A phenylalanine on a helix, with a leucine one turn away and charged side chains farther out, marked the site on the target, an alpha-actinin-like protein from an arthropod. The binder was a nanobody. Every structure and outcome here was a computer prediction of binding, not a measurement.

Target sequence: MGELRGLKALEAWSRKATDGYKGVKVCNLTTSWRDGLAFCALIHHFRPDLIEFDSLTKENALFNNQLAFSVAAKHLGVTALLDAEDMVTCAEPDLWSVATYLSQFYEVFEGSKHRTTTTDKPSTQPSNH

Starting nanobody: DVQLQESGGGSVQAGGSLTLSCTASGLKNRDNAMGWYRQAPGKERELIATIYDGVGSNYKDSVQGRFIITRDNTGDNTKSTVTLQMNRLKPEDTAVYYCNTFELGTGRKTWGQGTRVTVSS

Structure prediction before any mutation:
């Protein structure tokens, strides 16, 4: 029904939230997420106190995914629906699995905005190099 | 305040081993990352290994399989010790090695003063 509309919204939202992060370019809801850097960038954009992004490298994809999923579960209440080893070994992660996982982040980070009329949270400077 | 004390640096022949140790004190809890970076003369400080509580360990590719980071959280939860076992050392491993902490929930980073490792050919 609104699944395709929701997918495009999640992709756009996550692309905007991760814009400016070194080594991260969200082009889809599948292969762009394999190395775990996009997940870490998404968390860092809203909660820079939870991820030391500058210490991460694309080559450590398994660790990046493990870190993102663990931190999100422990600190954000985002259930770890993806397996870090599967993300690294699967050439094209399942679209609906990634989208379902990302929708949890959307609810955590944007859910309170829908109930409030003001958007006054401090600007995170993702383009600050 | 978190304070870090490194030890274990020194000089060794290529192919040898060294063990670095770092004790963090003044921690609020176990929810942090600890790790080792190194800086060779004229180079930028680079990540060598980190360990996050409940997550696992991360290694720079060039040390994978040679270096092993372990963490001992036994006893007082305001203290933690990480150990870096460095095996099959190469001259390229010569650097000042820095311990660090990253406290989740605050984003606070703390660095040690560094310990020198020299590997001669």
């Amino acid at each position: 029904m609104g699944e395709l509309r929701g997918l495009k919204a999640l992709e756009a939202w996550s692309r905007k939230a991760t814009d400016g992060y070194k080594g991260v370019k969200v082009c889809n809801l599948t292969t762009s997420w394999r190395d775990g850097l996009a997940f870490c960038a998404l968390i860092h954009h809203f909660r820079p106190d939870l991820i030391e992004f500058d210490s991460l490298t694309k080559e450590n994809a398994l660790f990046n995914n493990q870190l993102a999923f663990s931190v999100a579960a422990k600190h954000l209440g985002v259930t770890a629906l993806l397996d870090a080893e599967d993300m690294v070994t699967c050439a094209e992660p399942d679209l609906w699995s990634v989208a379902t996982y990302l929708s949890q982040f959307y609810e955590v980070f944007e859910g309170s905005k829908h109930r409030t009329t003001t958007t006054d949270k401090p600007s995170t400077q993702p383009s600050n190099h | 305040d978190v304070q870090l004390q490194e030890s274990g640096g020194g000089s060794v022949q290529a192919g040898g081993s060294l063990t670095l140790s770092c004790t963090a004190s003044g921690l609020k809890n176990r929810d942090n990352a600890m790790g080792w970076y190194r800086q060779a003369p004229g180079k930028e400080r680079e990540l060598i290994a980190t360990i996050y509580d409940g997550v696992g360990s991360n290694y720079k590719d060039s040390v994978q399989g040679r270096f092993i980071i372990t963490r001992d959280n036994t006893g007082d939860n305001t203290k933690s010790t990480v150990t870096l076992q460095m095996n099959r050392l190469k001259p390229e491993d010569t650097a000042v090695y820095y311990c660090n902490t990253f406290e989740l929930g605050t984003g606070r980073k703390t660095w040690g003063q560094g310990t020198r490792v020299t590997v001669s050919s």

Residues are numbered sequentially along each chain, not by an antibody scheme. That phenylalanine was target F63, and the nanobody met it with Y52, V55 and N58 of CDR2. In CDR3, F102 lay against target residues 49 to 52, while G105 bonded to target D49, K109 paired with target E52 and L104 rested on target H75. From CDR1, D31 reached target K74 and H75. This design was the first incumbent, the running best on which each variant was built and against which it was judged.

F102R+G105R scored far below the incumbent. The binder's F102 ring had covered target D49, L50, I51 and E52, and G105 had made a main-chain hydrogen bond with D49. Arginines might seem suited to this acidic stretch, but the variant could not be placed reliably. Their charge may have been a poor substitute for a flat ring and a compact glycine.

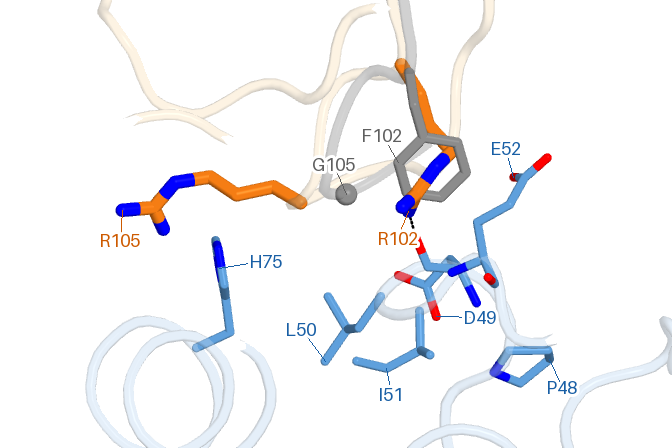
F102R+G105R beside target D49, L50, I51 and E52, with old side chains in gray, new ones in orange and target residues in blue. Throughout, dashed lines are the polar contacts of just the one model drawn; a bond that most other predictions lack is treated as absent in the text.

Y52I+N58G+F102W brought a large predicted loss. In CDR2, isoleucine scarcely reached target F63 and L67, where tyrosine had packed, and glycine gave up the hydrogen bond to target N60. Tryptophan, though larger than phenylalanine, rested only on target I51 and E52. Binder T50 gained contact with F63, apparently too little to compensate.

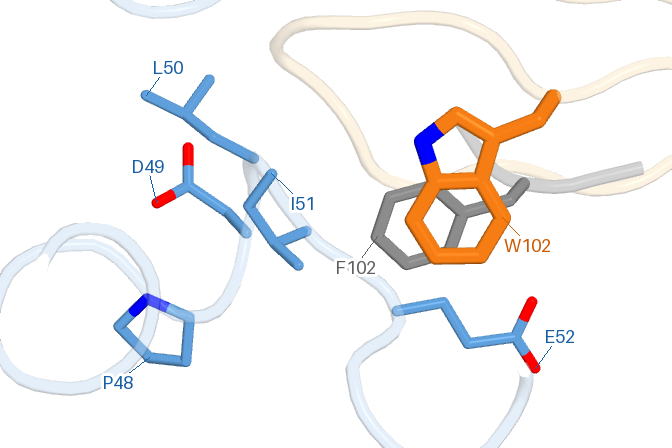
F102W against the target stretch from P48 to E52.

With G105D+K109Q, the design ranked far worse, and no dependable pose emerged. The mutations removed the lysine that had formed a salt bridge with target E52 and put a carboxylate where the binder's backbone had met target D49. Both made CDR3 more negative, which plausibly disfavored its approach to this acidic surface.

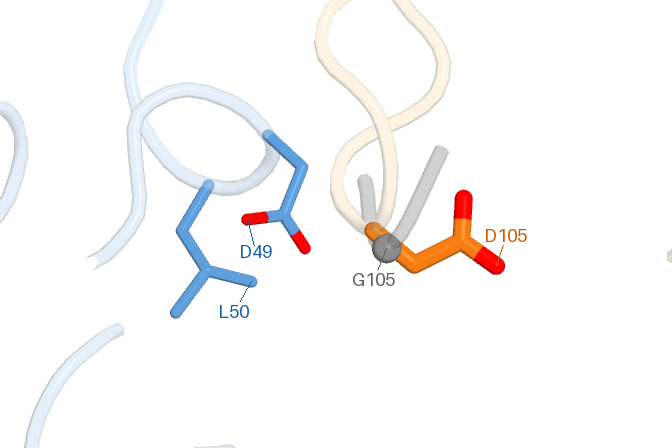
G105D near target D49 and L50, with the variant laid onto the incumbent's pose.

T50S+N100D ranked higher and became the incumbent. Neither threonine nor serine at binder position 50 made steady contact. In CDR3, N100 had only grazed target E52, and aspartate now set a like charge near it, normally an unfavorable arrangement. The contacts did not explain this gain.

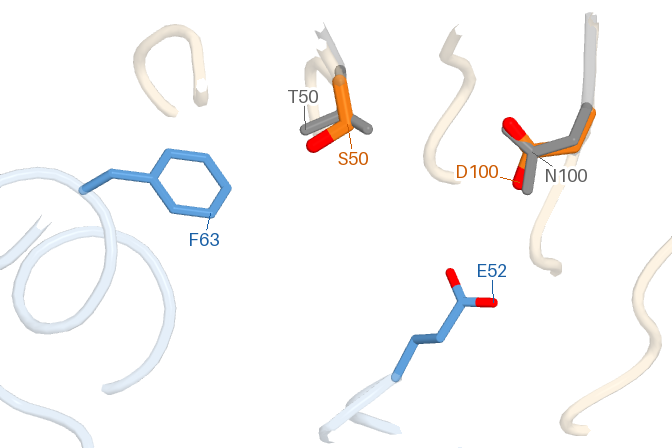
T50S+N100D with target E52 and F63.

V55K+S57V+E103I scored far below the new incumbent. Binder V55 had nestled against target F63, Q66 and L67, whereas S57 and E103 had merely brushed target F63 and D49, respectively. A charged lysine on a largely hydrophobic patch was a reasonable suspect, but the variant had no trustworthy pose, and the mutations could not be separated.

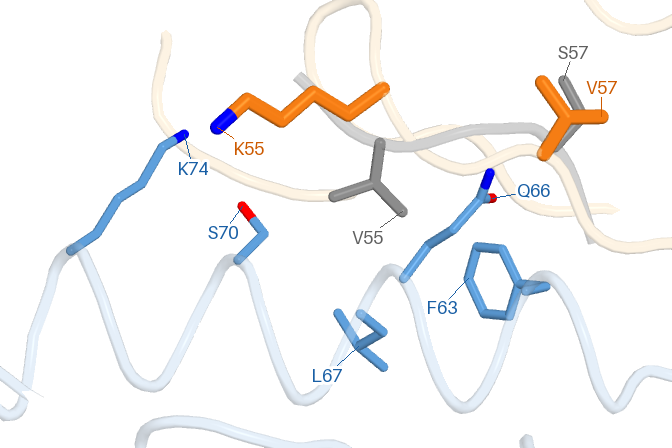
V55K and S57V overlaid on the incumbent's pose, near target F63, Q66 and L67.

For N58V+Y59T, the predicted loss was large. Binder N58 had hydrogen-bonded to target N60 and the backbone of target S55. Valine still touched target N60 and F63, but its side chain could make neither bond. The backbone hydrogen bond from binder position 59 to N60 also vanished, as did contact between binder D61 and target E59. Hydrophobic packing seemed a poor exchange for this polar network.

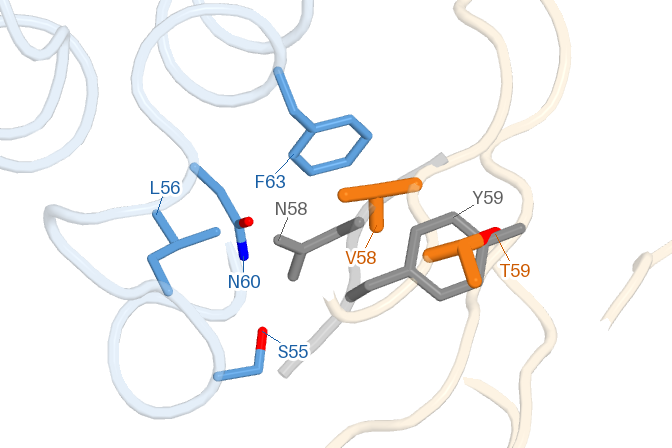
N58V+Y59T beside target S55, N60 and F63.

S50M+G56Y+L104M scored above the incumbent, and all three mutations were carried forward. In CDR2, methionine reached target F63, which serine had not, and tyrosine lay against F63 and Q66, where glycine had offered almost nothing. In CDR3, M104 touched target L50 and H75, as leucine had.

Binder V55 lost its hold on the helix, while Y52 gained target V71 and G107 formed a main-chain hydrogen bond with target D49. Fuller burial of F63 was a plausible source of the gain, though no single mutation could be credited.

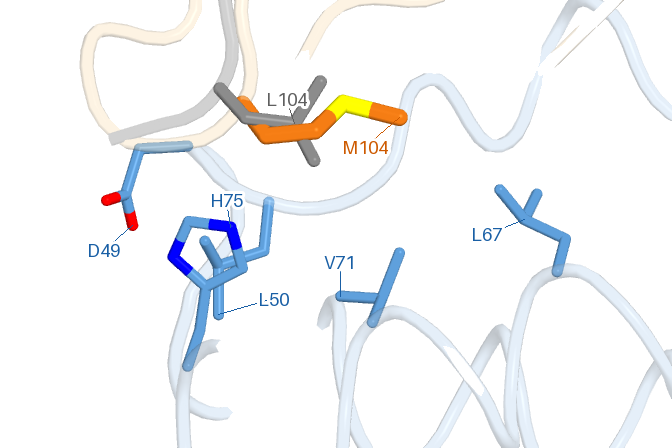
L104M among target L50, V71 and H75.

D31N+Y52F+S57T ranked far lower. Conservative as the mutations looked, they left no reliable pose. Binder D31 had formed a salt bridge with target K74 and a hydrogen bond with H75, and asparagine lacked its charge. Phenylalanine kept the ring that had covered target F63, L67 and V71 but dropped the hydroxyl. Either loss could have mattered, while S57 had been only marginally in contact.

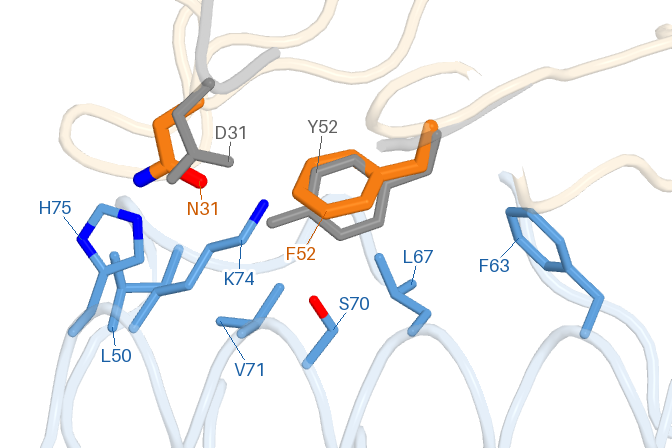
D31N and Y52F superimposed on the incumbent's pose, with target F63, L67, V71, K74 and H75.

A large predicted loss followed D31N+Y56H+G105R. The variant, which could not be positioned with confidence, again lacked the charge opposite target K74. It also had a smaller, more polar ring where Y56 had met target F63 and Q66, and a bulky arginine where G105 had bonded to target D49. Any of these might have unsettled the interface.

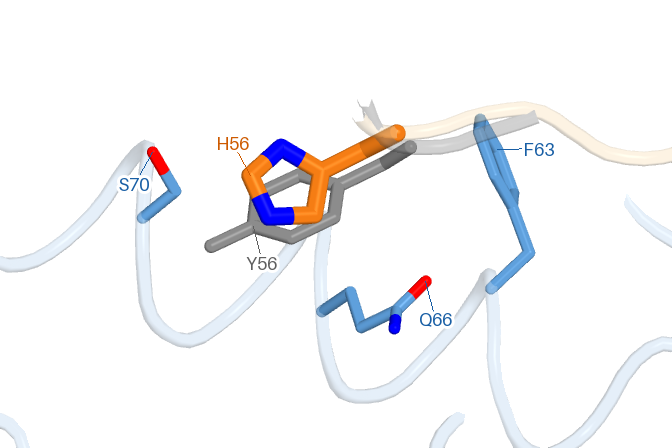
Y56H near target F63, Q66 and S70, with the variant placed on the incumbent's pose.

Y56G+S57T+M104L ranked worse than the incumbent. It reversed two accepted mutations while keeping M50. Leucine matched methionine's contacts with target L50 and H75, and T57 stayed peripheral. Without the ring at 56, binder V55 returned to target F63 and Q66, and Y52 bonded to the backbone of target E52. However, binder Y52 lost target V71, D31 stopped packing against target H75, and D53 lost a salt bridge to target K74. The result suggested that M50 alone had not accounted for the earlier gain.

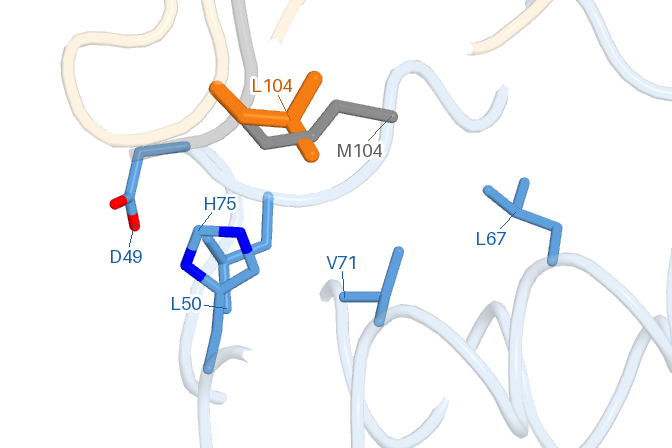
M104L with target L50, V71 and H75.

Y52V+D53E+Y59D scored far below the incumbent. Glutamate at binder position 53 preserved the salt bridge to target K74, and Y59 had had little contact to lose. Valine, however, only skimmed target L67, where Y52 had spanned F63, L67 and V71. Binder Y56 came off the helix and M104 left target L50, although V55 regained target Q66. The ring at 52 may therefore have supported its neighbors' packing as well as its own.

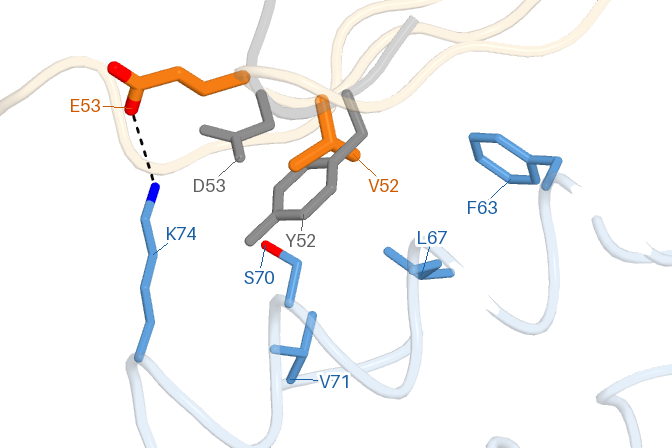
Y52V and D53E facing target F63, L67, V71 and K74.

Y59H+F102Y ranked about level with the incumbent and was not kept. Tyrosine at 102 still lay on target I51 and E52, and exchanged packing against D49 and L50 for a hydrogen bond to the D49 backbone. Histidine bonded to the backbone of target S55. Binder V55 gained target L62 and F63, and D53 bonded to target Q66, while binder Y56 and D31 lost packing. These exchanges apparently balanced out.

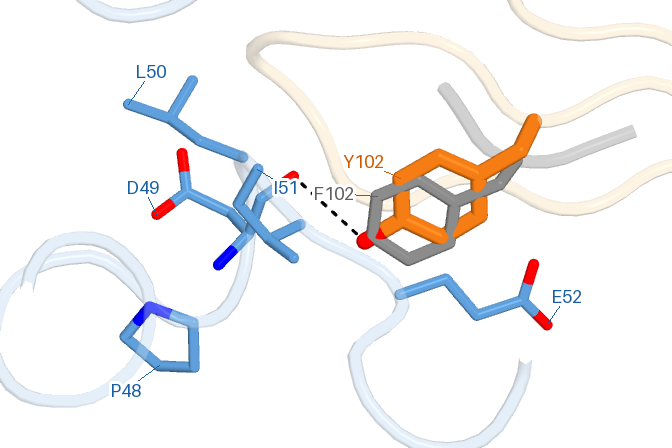
F102Y alongside target D49, L50, I51 and E52.

The pair D53Y+M104S ranked far worse. Serine retained contact with target L50 and H75 and even added a hydrogen bond to the L50 backbone. The more conspicuous change was at target K74, which lost its salt bridges to both binder D53 and D31, while the new tyrosine hardly engaged. Leaving that lysine unpaired was a likely cost, though the smaller side chain at 104 could have contributed.

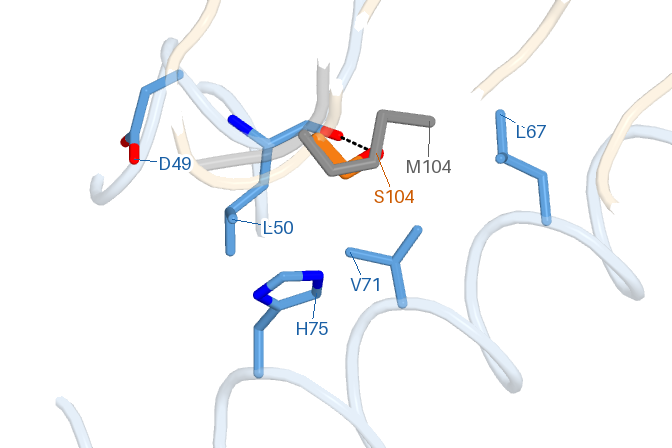
M104S near target D49, L50 and H75.

D31Y+N58F+G107R produced a large predicted loss, with no credible pose to inspect. Each mutation added bulk at an existing contact: binder D31 had paired with target K74, N58 had sat against target N60 and F63, and G107 had bonded to the backbone of target D49. Crowding and the missing negative charge were both possible causes.

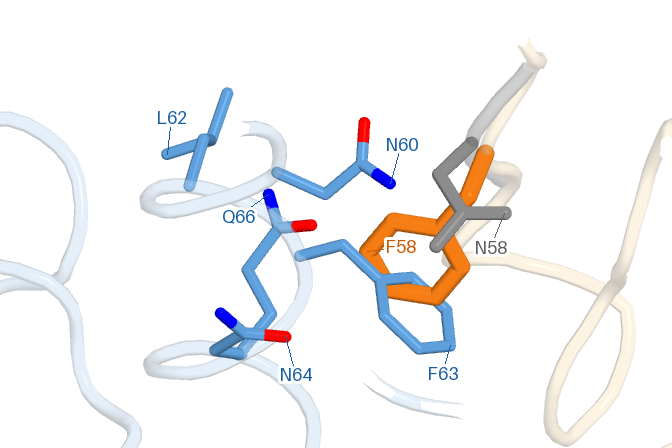
N58F beside target N60 and F63, with the variant mapped onto the incumbent's pose.

Y56D+Y59L+F102S ranked far lower. With three aromatic rings gone, the nanobody shifted on the target. S102 made no steady contact, D56 only grazed target F63, and L59 lacked even tyrosine's slight touch on target N60. Binder N58 and M104 lost target F63 and L50, respectively. V55 picked up target L62 and D100 no longer sat near target E52, but neither change appeared to offset the lost packing.

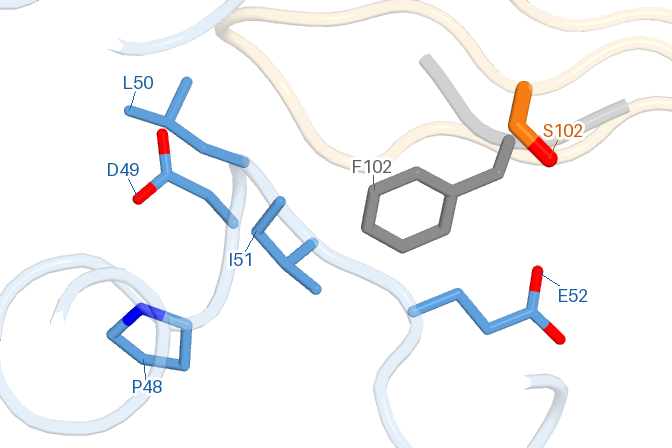
F102S opposite target residues P48 to E52.

The best design overall was the incumbent established by S50M+G56Y+L104M. It ranked better than the starting nanobody, had a confidently predicted interface, and differed from the start by T50M+G56Y+N100D+L104M.

Final nanobody: DVQLQESGGGSVQAGGSLTLSCTASGLKNRDNAMGWYRQAPGKERELIAMIYDGVYSNYKDSVQGRFIITRDNTGDNTKSTVTLQMNRLKPEDTAVYYCDTFEMGTGRKTWGQGTRVTVSS

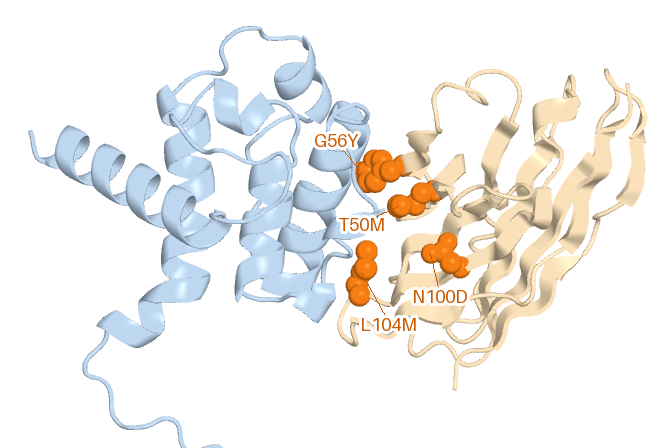
The whole final complex, with the target in pale blue, the binder in pale orange and the side chains of T50M+G56Y+N100D+L104M as orange spheres.

Because mutations always came in groups, the preferences of single positions remained inferences. On the target helix bearing F63, L67 and V71, the predictions favored broad hydrophobic cover from CDR2: tyrosines at 52 and 56 and methionine at 50, with asparagine at 58 beside target N60. Against target residues 49 to 52, they favored phenylalanine at binder position 102 and tolerated tyrosine, with glycines at 105 and 107 bonding to the backbone of target D49 and lysine at 109 pairing with target E52. Methionine or leucine at 104 covered target L50 and H75, and aspartates at 31 and 53 paired with target K74. Binder D100 was retained without an evident structural reason.

The changes to avoid, as far as predicted binding went, were those that recurred in the poorest variants: removing the acids facing target K74, replacing binder Y52 or N58, giving up the ring at 102, or putting charged side chains on the glycines at 105 and 107.